Interviewer: The target is the tripartite motif-containing protein 3-like from Actinia tenebrosa: MAALKSLKDITDTFEEQLTCSLCLDVFTQPKTLSCLHSYCTRCIAQWYHTSGNQGGNRMDCPTCKTTIVVPDGDPSKLPSSFYLDSLLDLLHGMKSQANQPVLPHCVSCEQPRVLVAFCQQCNGLICEDCFNAHKT

The starting design is a 79-residue minibinder: NDEAELQRLMQALLNLFENFEEAAKKRKNSGEDEREIREYYRTLMKLFDAVIEYAEQEGNEEKMRFFREKKAKARKLFQ

A model of the two together, with the target as the first chain:
Amino acid sequence: MAALKSLKDITDTFEEQLTCSLCLDVFTQPKTLSCLHSYCTRCIAQWYHTSGNQGGNRMDCPTCKTTIVVPDGDPSKLPSSFYLDSLLDLLHGMKSQANQPVLPHCVSCEQPRVLVAFCQQCNGLICEDCFNAHKT
Amino acid sequence: NDEAELQRLMQALLNLFENFEEAAKKRKNSGEDEREIREYYRTLMKLFDAVIEYAEQEGNEEKMRFFREKKAKARKLFQ
Repeated sequence: MAALKSLKDITDTFEEQLTCSLCLDVFTQPKTLSCLHSYCTRCIAQWYHTSGNQGGNRMDCPTCKTTIVVPDGDPSKLPSSFYLDSLLDLLHGMKSQANQPVLPHCVSCEQPRVLVAFCQQCNGLICEDCFNAHKT
Repeated sequence: NDEAELQRLMQALLNLFENFEEAAKKRKNSGEDEREIREYYRTLMKLFDAVIEYAEQEGNEEKMRFFREKKAKARKLFQ
């Protein structure tokens, strides 16, 4: 029998793709260096302090050794990646069930709804009420 | 509850895919470094695969076909 996919299996796949190589955990407030390697803010800050930078505004990437400018000698000011942050937000939303879950908006009626179908006319997912209206 | 959360995931993945597609198109047109987008597109493809497999178990052919078409389009952009 083929294994059934579950929400947990999807979440595990996200986590595997979003793991910091310094701490081996899912990224926390990651920074993306100019060489495109990413690390948690705390991990890269510890690397900055322990890698012999001597308090300067530079450090070497832990992976590829490219010299990186550290703004104001403050690793927390290193740039973030929009793409990585977007994926992390998605992962955190999957894992964090609030008491009142945030429903997505139907692209047709623009209300928070449970979405049940794709509508080619609207180019997006729509709720059951809008889906039934569009069938006619 | 798992149904509602999965539907939020599906819509968020669709929105994110469209944002990545637009960013990739702009970087190709401007000649900017495409490496960051290629890496995150590869990750997005793996996430689409997970959602497609789940949709197959539900028997939701329309969602499955839609995601497969978007995945195939994204793959052509970076082949």

How does it sit?

Designer: Binder helices 1 and 2 lie against the target's helices, around I10, F14, Y83 and L87, while binder Q7 and F66 reach target L115 and F118. All structures here are modeled, and every effect on binding is an estimate untested by experiment.

Interviewer: Does Q7->E/E36->H/Y40->W/E62->F leave the binder's affinity intact?

Designer: No, predicted affinity drops. In the starting design, binder Q7 hydrogen-bonds to the backbone of target L115, E36 bonds to target S81, and Y40 rests against target Y83, L84 and L87. The variant has no reliable placement, so I can't single out a swap.

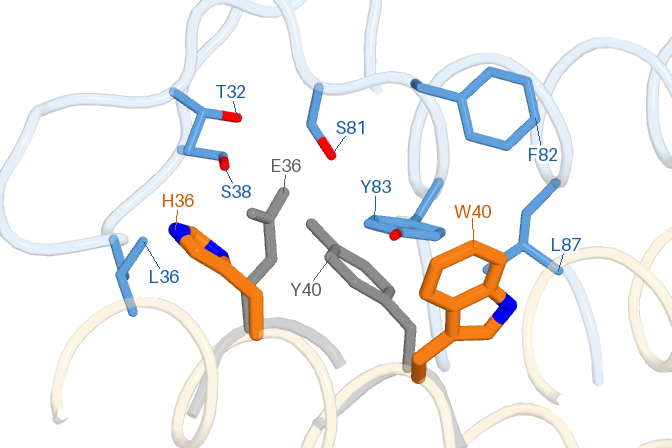
Y40->W and E36->H overlaid on the earlier pose near target S81, Y83 and L87, with old side chains gray, new ones orange and target residues blue. Throughout, dashed lines are the polar contacts of just the one model drawn; the description keeps to bonds found in a majority of the models.

Interviewer: Rate A50->M: helps, hurts, or neutral?

Designer: It helps, by prediction, and becomes the current lead. The alanine in helix 2 only grazes target I10, whereas methionine reaches both I10 and T13. The longer, flexible side chain probably fills spare room. Binder Q11 also gains a hydrogen bond to the backbone of target L125.

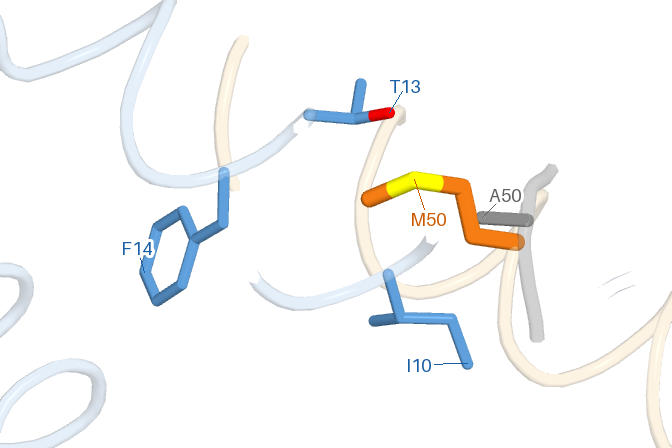
A50->M beside target I10, T13 and F14.

Interviewer: Tell me what E5->D/N15->Q/A23->L/M50->F does to affinity for the target.

Designer: It lowers predicted affinity sharply. In the current lead, binder E5 touches target L7 and Q97, A23 touches Y83, and M50 covers I10 and T13. Larger or stiffer side chains might crowd these spots, but the variant's position is too uncertain to tell.

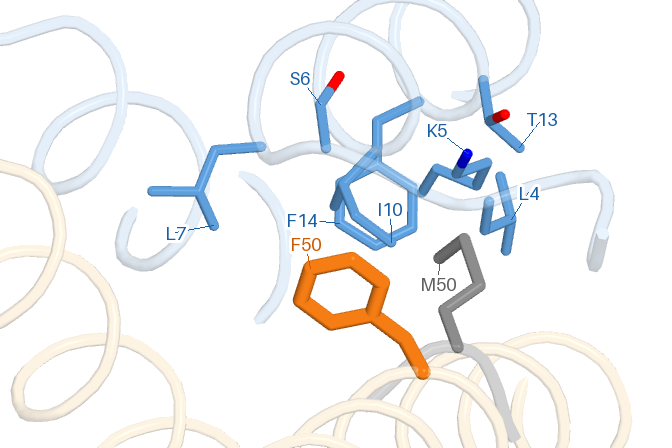
M50->F near target L7, I10 and T13.

Interviewer: Does affinity survive L47->Y?

Designer: No, computed affinity falls steeply. This helix 2 leucine nestles against target F14, and with tyrosine no dependable pose emerges. I infer that this greasy spot cannot accommodate a big ring with a polar tip.

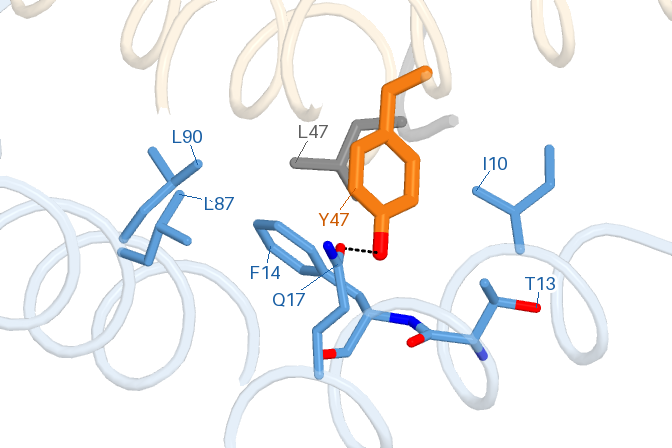
L47->Y near target F14, L87 and L90.

Interviewer: How would you rate F20->M?

Designer: It hurts in the prediction. The phenylalanine on helix 1 spans target Y83, S86 and L87, while methionine keeps only Y83, and the bond from binder Q11 to target L125 disappears. A flat ring seems to fit this surface better than a thin chain.

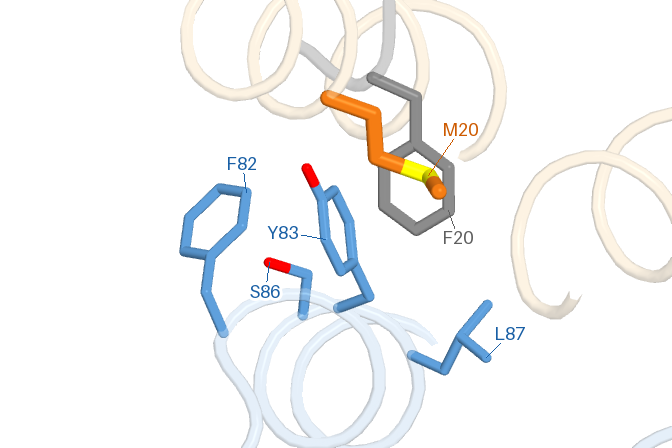
F20->M beside target Y83, S86 and L87.

Interviewer: What does Q7->N/Q11->L/M50->L/Y54->F do to affinity?

Designer: It lowers it greatly, as modeled. The binder's two glutamines bond to the target backbone at L115 and L125, while M50 and Y54 gather around target I10. Shortening one glutamine and making the other nonpolar could sacrifice those bonds, but without a trustworthy pose, blame stays unassigned.

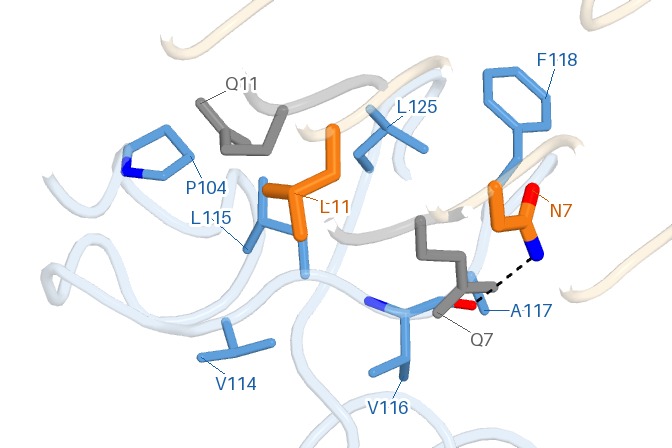
Q7->N and Q11->L near target P104, L115 and L125.

Interviewer: Does Y40->W alone leave affinity intact?

Designer: No, predicted affinity drops. Tryptophan keeps this helix 2 position against target Y83, L84 and L87, but loses the tyrosine's hydrogen bond to target S38. Binder R27 also loses its bond to target Y83, so the larger ring may unsettle its surroundings.

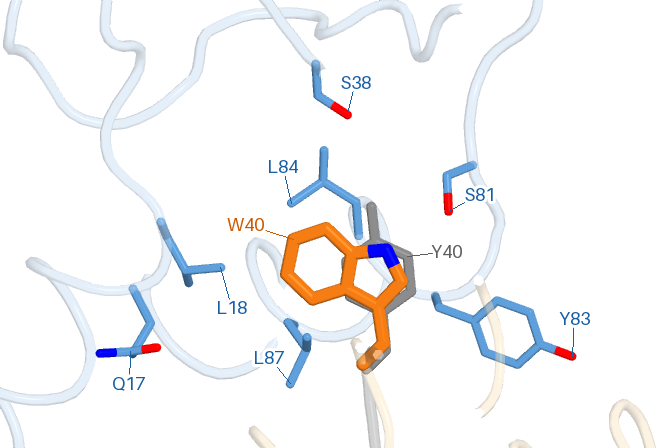
Y40->W among target S38, Y83, L84 and L87.

Interviewer: Rate N15->K/I37->L/Y40->W/T43->I.

Designer: The set is predicted to hurt, and the binder shifts. Its K15 finds target L90, but position 37 lets go of target Y83. W40 now meets target F82 and Y83, giving up S38, L84 and L87, while position 43 trades target L87 for Y83. The individual effects can't be separated.

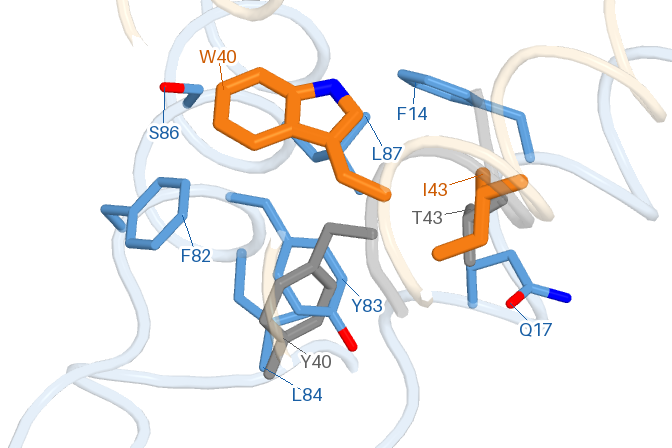
Y40->W and T43->I near target Q17, F82, Y83 and L87.

Interviewer: Tell me what E18->A/K46->R/E62->Q/F66->L does.

Designer: It lowers computed affinity. Binder A18 cannot make the glutamate's hydrogen bond to target N123, and on helix 3, position 66 leaves target A117 and F118 for V116. Binder Q7 also loses target L115, which Q11 picks up. Positions 46 and 62 remain marginal. Any of the losses could contribute.

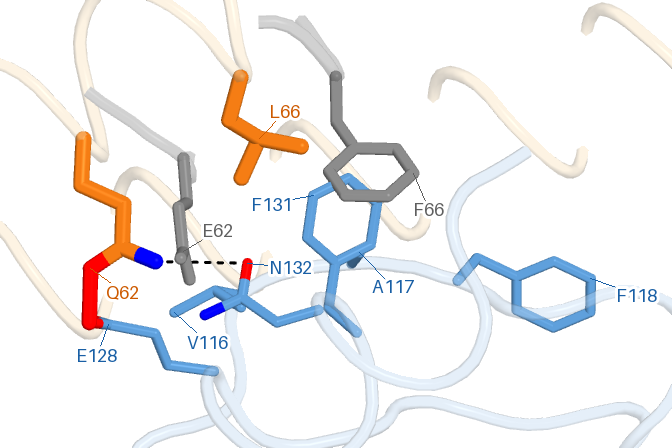
F66->L and E62->Q near target V116, F118 and E128.

Interviewer: Does A12->L/L16->N/N19->R/E36->Q leave affinity intact?

Designer: No, predicted affinity actually increases greatly, and this becomes the current lead. Binder L12 settles against target G93 and M94, where alanine only brushed L90. N16 gives up the leucine's contact with target L87 but keeps L90 and bonds to the backbone of S86. Position 19 has no steady partner either way.

Binder Q36 replaces the glutamate's bond to target S81 with bonds to the backbone of S80, F82 and Y83. An amide can both donate and accept hydrogen bonds, which plausibly suits exposed backbone, though the credit belongs to the whole set.

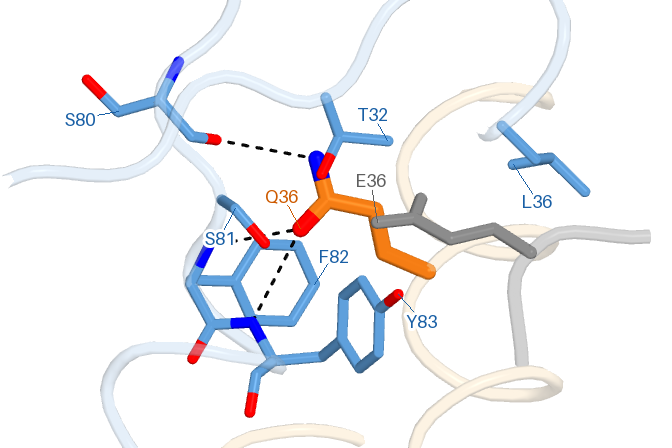
E36->Q beside target S80, S81, F82 and Y83.

Interviewer: On this current lead, does Y40->W help, hurt, or make no difference?

Designer: It hurts, by prediction. The binder's tyrosine lies against target Y83, S86 and L87. Tryptophan keeps Y83 and L87 and hydrogen-bonds to S86, so the contacts don't explain the decline. Tyrosine may simply be the better size in both settings.

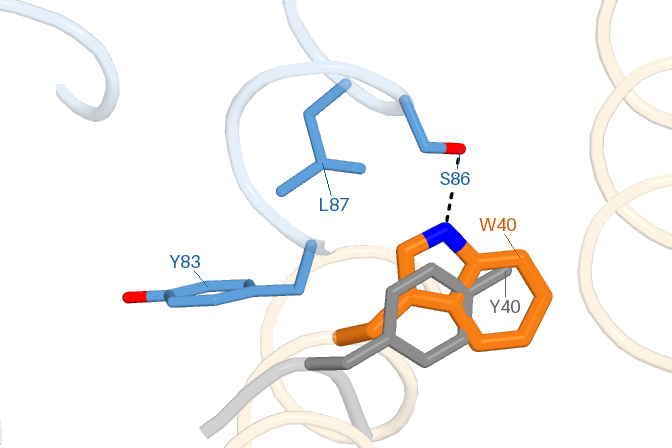
Y40->W beside target Y83, S86 and L87.

Interviewer: What does T43->R do to affinity?

Designer: It leaves predicted affinity about unchanged, so the current lead stays. Arginine keeps the threonine's contact with target L87 and adds a bond to the backbone of Q17, while binder L9 loses target I10. These changes may cancel.

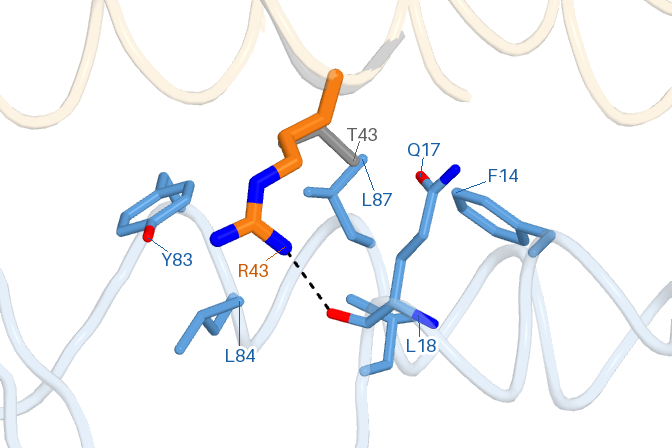
T43->R near target Q17 and L87.

Interviewer: Is affinity intact after R35->K?

Designer: Yes, modeled affinity is essentially intact, though the swap isn't kept. Both side chains lean on target L36 from helix 2, suggesting that either long, positively charged residue will serve.

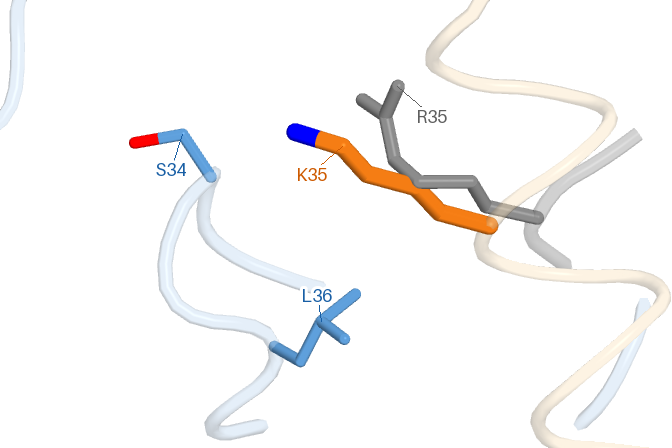
R35->K beside target S34 and L36.

Interviewer: Rate L6->M/R27->Y/T43->I/E53->D.

Designer: It hurts, as computed. Binder M6 still touches target L7, I43 adds target F14, and D53 reaches target K5. However, position 27 loses target F82, and binder F20 comes away from F82, Y83 and S86. Those losses may outweigh the gains, even a new salt bridge from binder R19 to target D89.

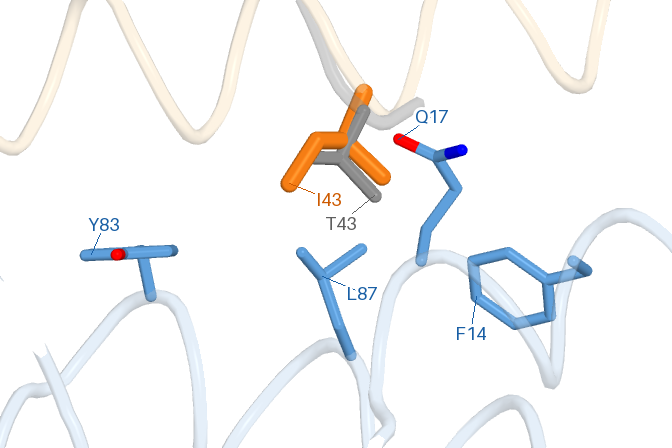
T43->I near target F14 and L87.

Interviewer: Tell me what F20->W does to affinity.

Designer: It lowers it in the prediction. Tryptophan meets the same target residues, F82, Y83 and S86, but binder L47 loses target L90. Since methionine also fares worse here, I infer that phenylalanine's particular size and shape matter.

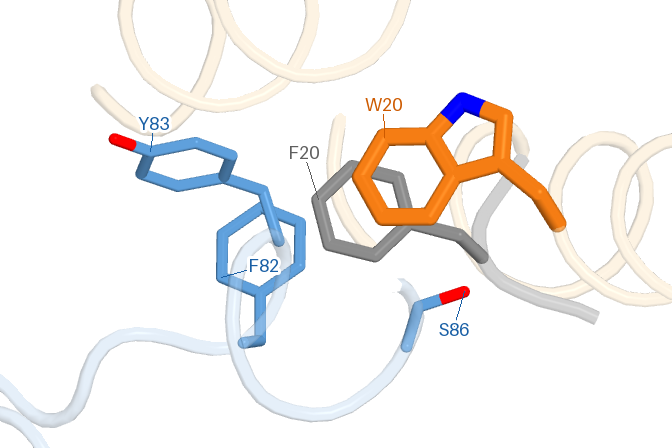
F20->W against target F82, Y83 and S86.

Interviewer: Does Q36->F/K46->T/E62->I/K70->N leave affinity intact?

Designer: No, predicted affinity drops. Binder F36 touches target T32, L36, F82 and Y83, but its ring cannot make the glutamine's backbone bonds. The other swapped positions have little or no target contact before or after. That makes the lost bonds a likely cause, though no trial isolates it.

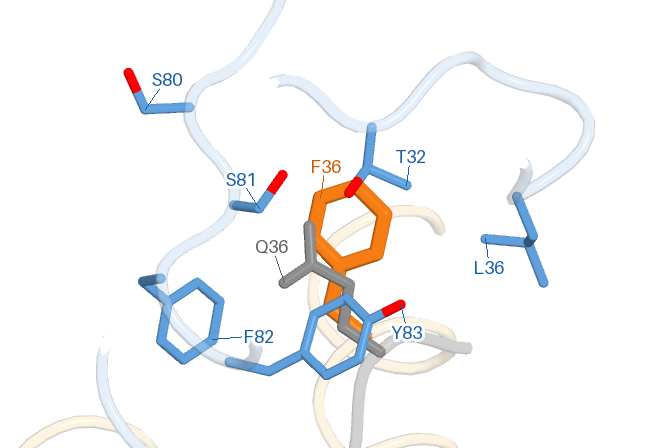
Q36->F among target L36, S80, F82 and Y83.

Interviewer: Which design comes out best overall?

Designer: The one carrying A12->L/L16->N/N19->R/E36->Q/A50->M, predicted to bind far better than the start, with a confidently modeled interface: NDEAELQRLMQLLLNNFERFEEAAKKRKNSGEDERQIREYYRTLMKLFDMVIEYAEQEGNEEKMRFFREKKAKARKLFQ

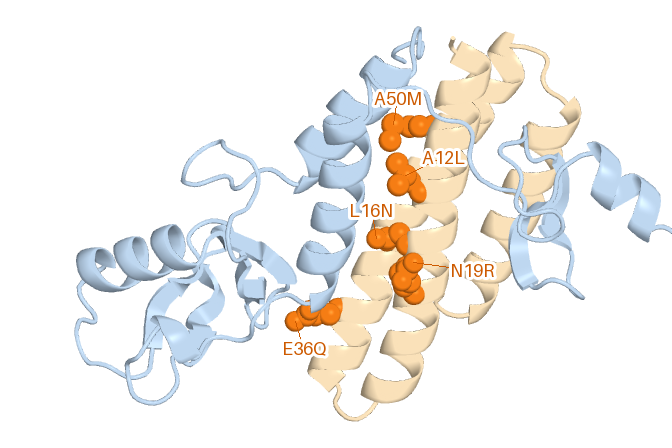
The final complex, with the target pale blue, the binder pale orange and side chains that differ from the start as orange spheres.

Interviewer: So what does this target want from a binder?

Designer: The predictions favor well-fitted hydrophobic side chains along its helices. That means binder M50 against target I10 and T13, L47 against F14, and the rings of F20 and Y40 around Y83 and S86.

They also favor a combination of binder L12 against target G93 and M94 with amides that reach the target's backbone: N16 to S86, and Q36 to S80, F82 and Y83. Binder Q7 holds target L115 similarly, and F66 covers F118, though these positions are only varied in groups. Binder position 35 tolerates lysine, and 43 tolerates arginine.

They argue against tyrosine at binder position 47, tryptophan at 20 or 40, and methionine at 20, and more tentatively against removing those backbone-bonding amides. Extra bulk appears useful only where the target leaves room for it.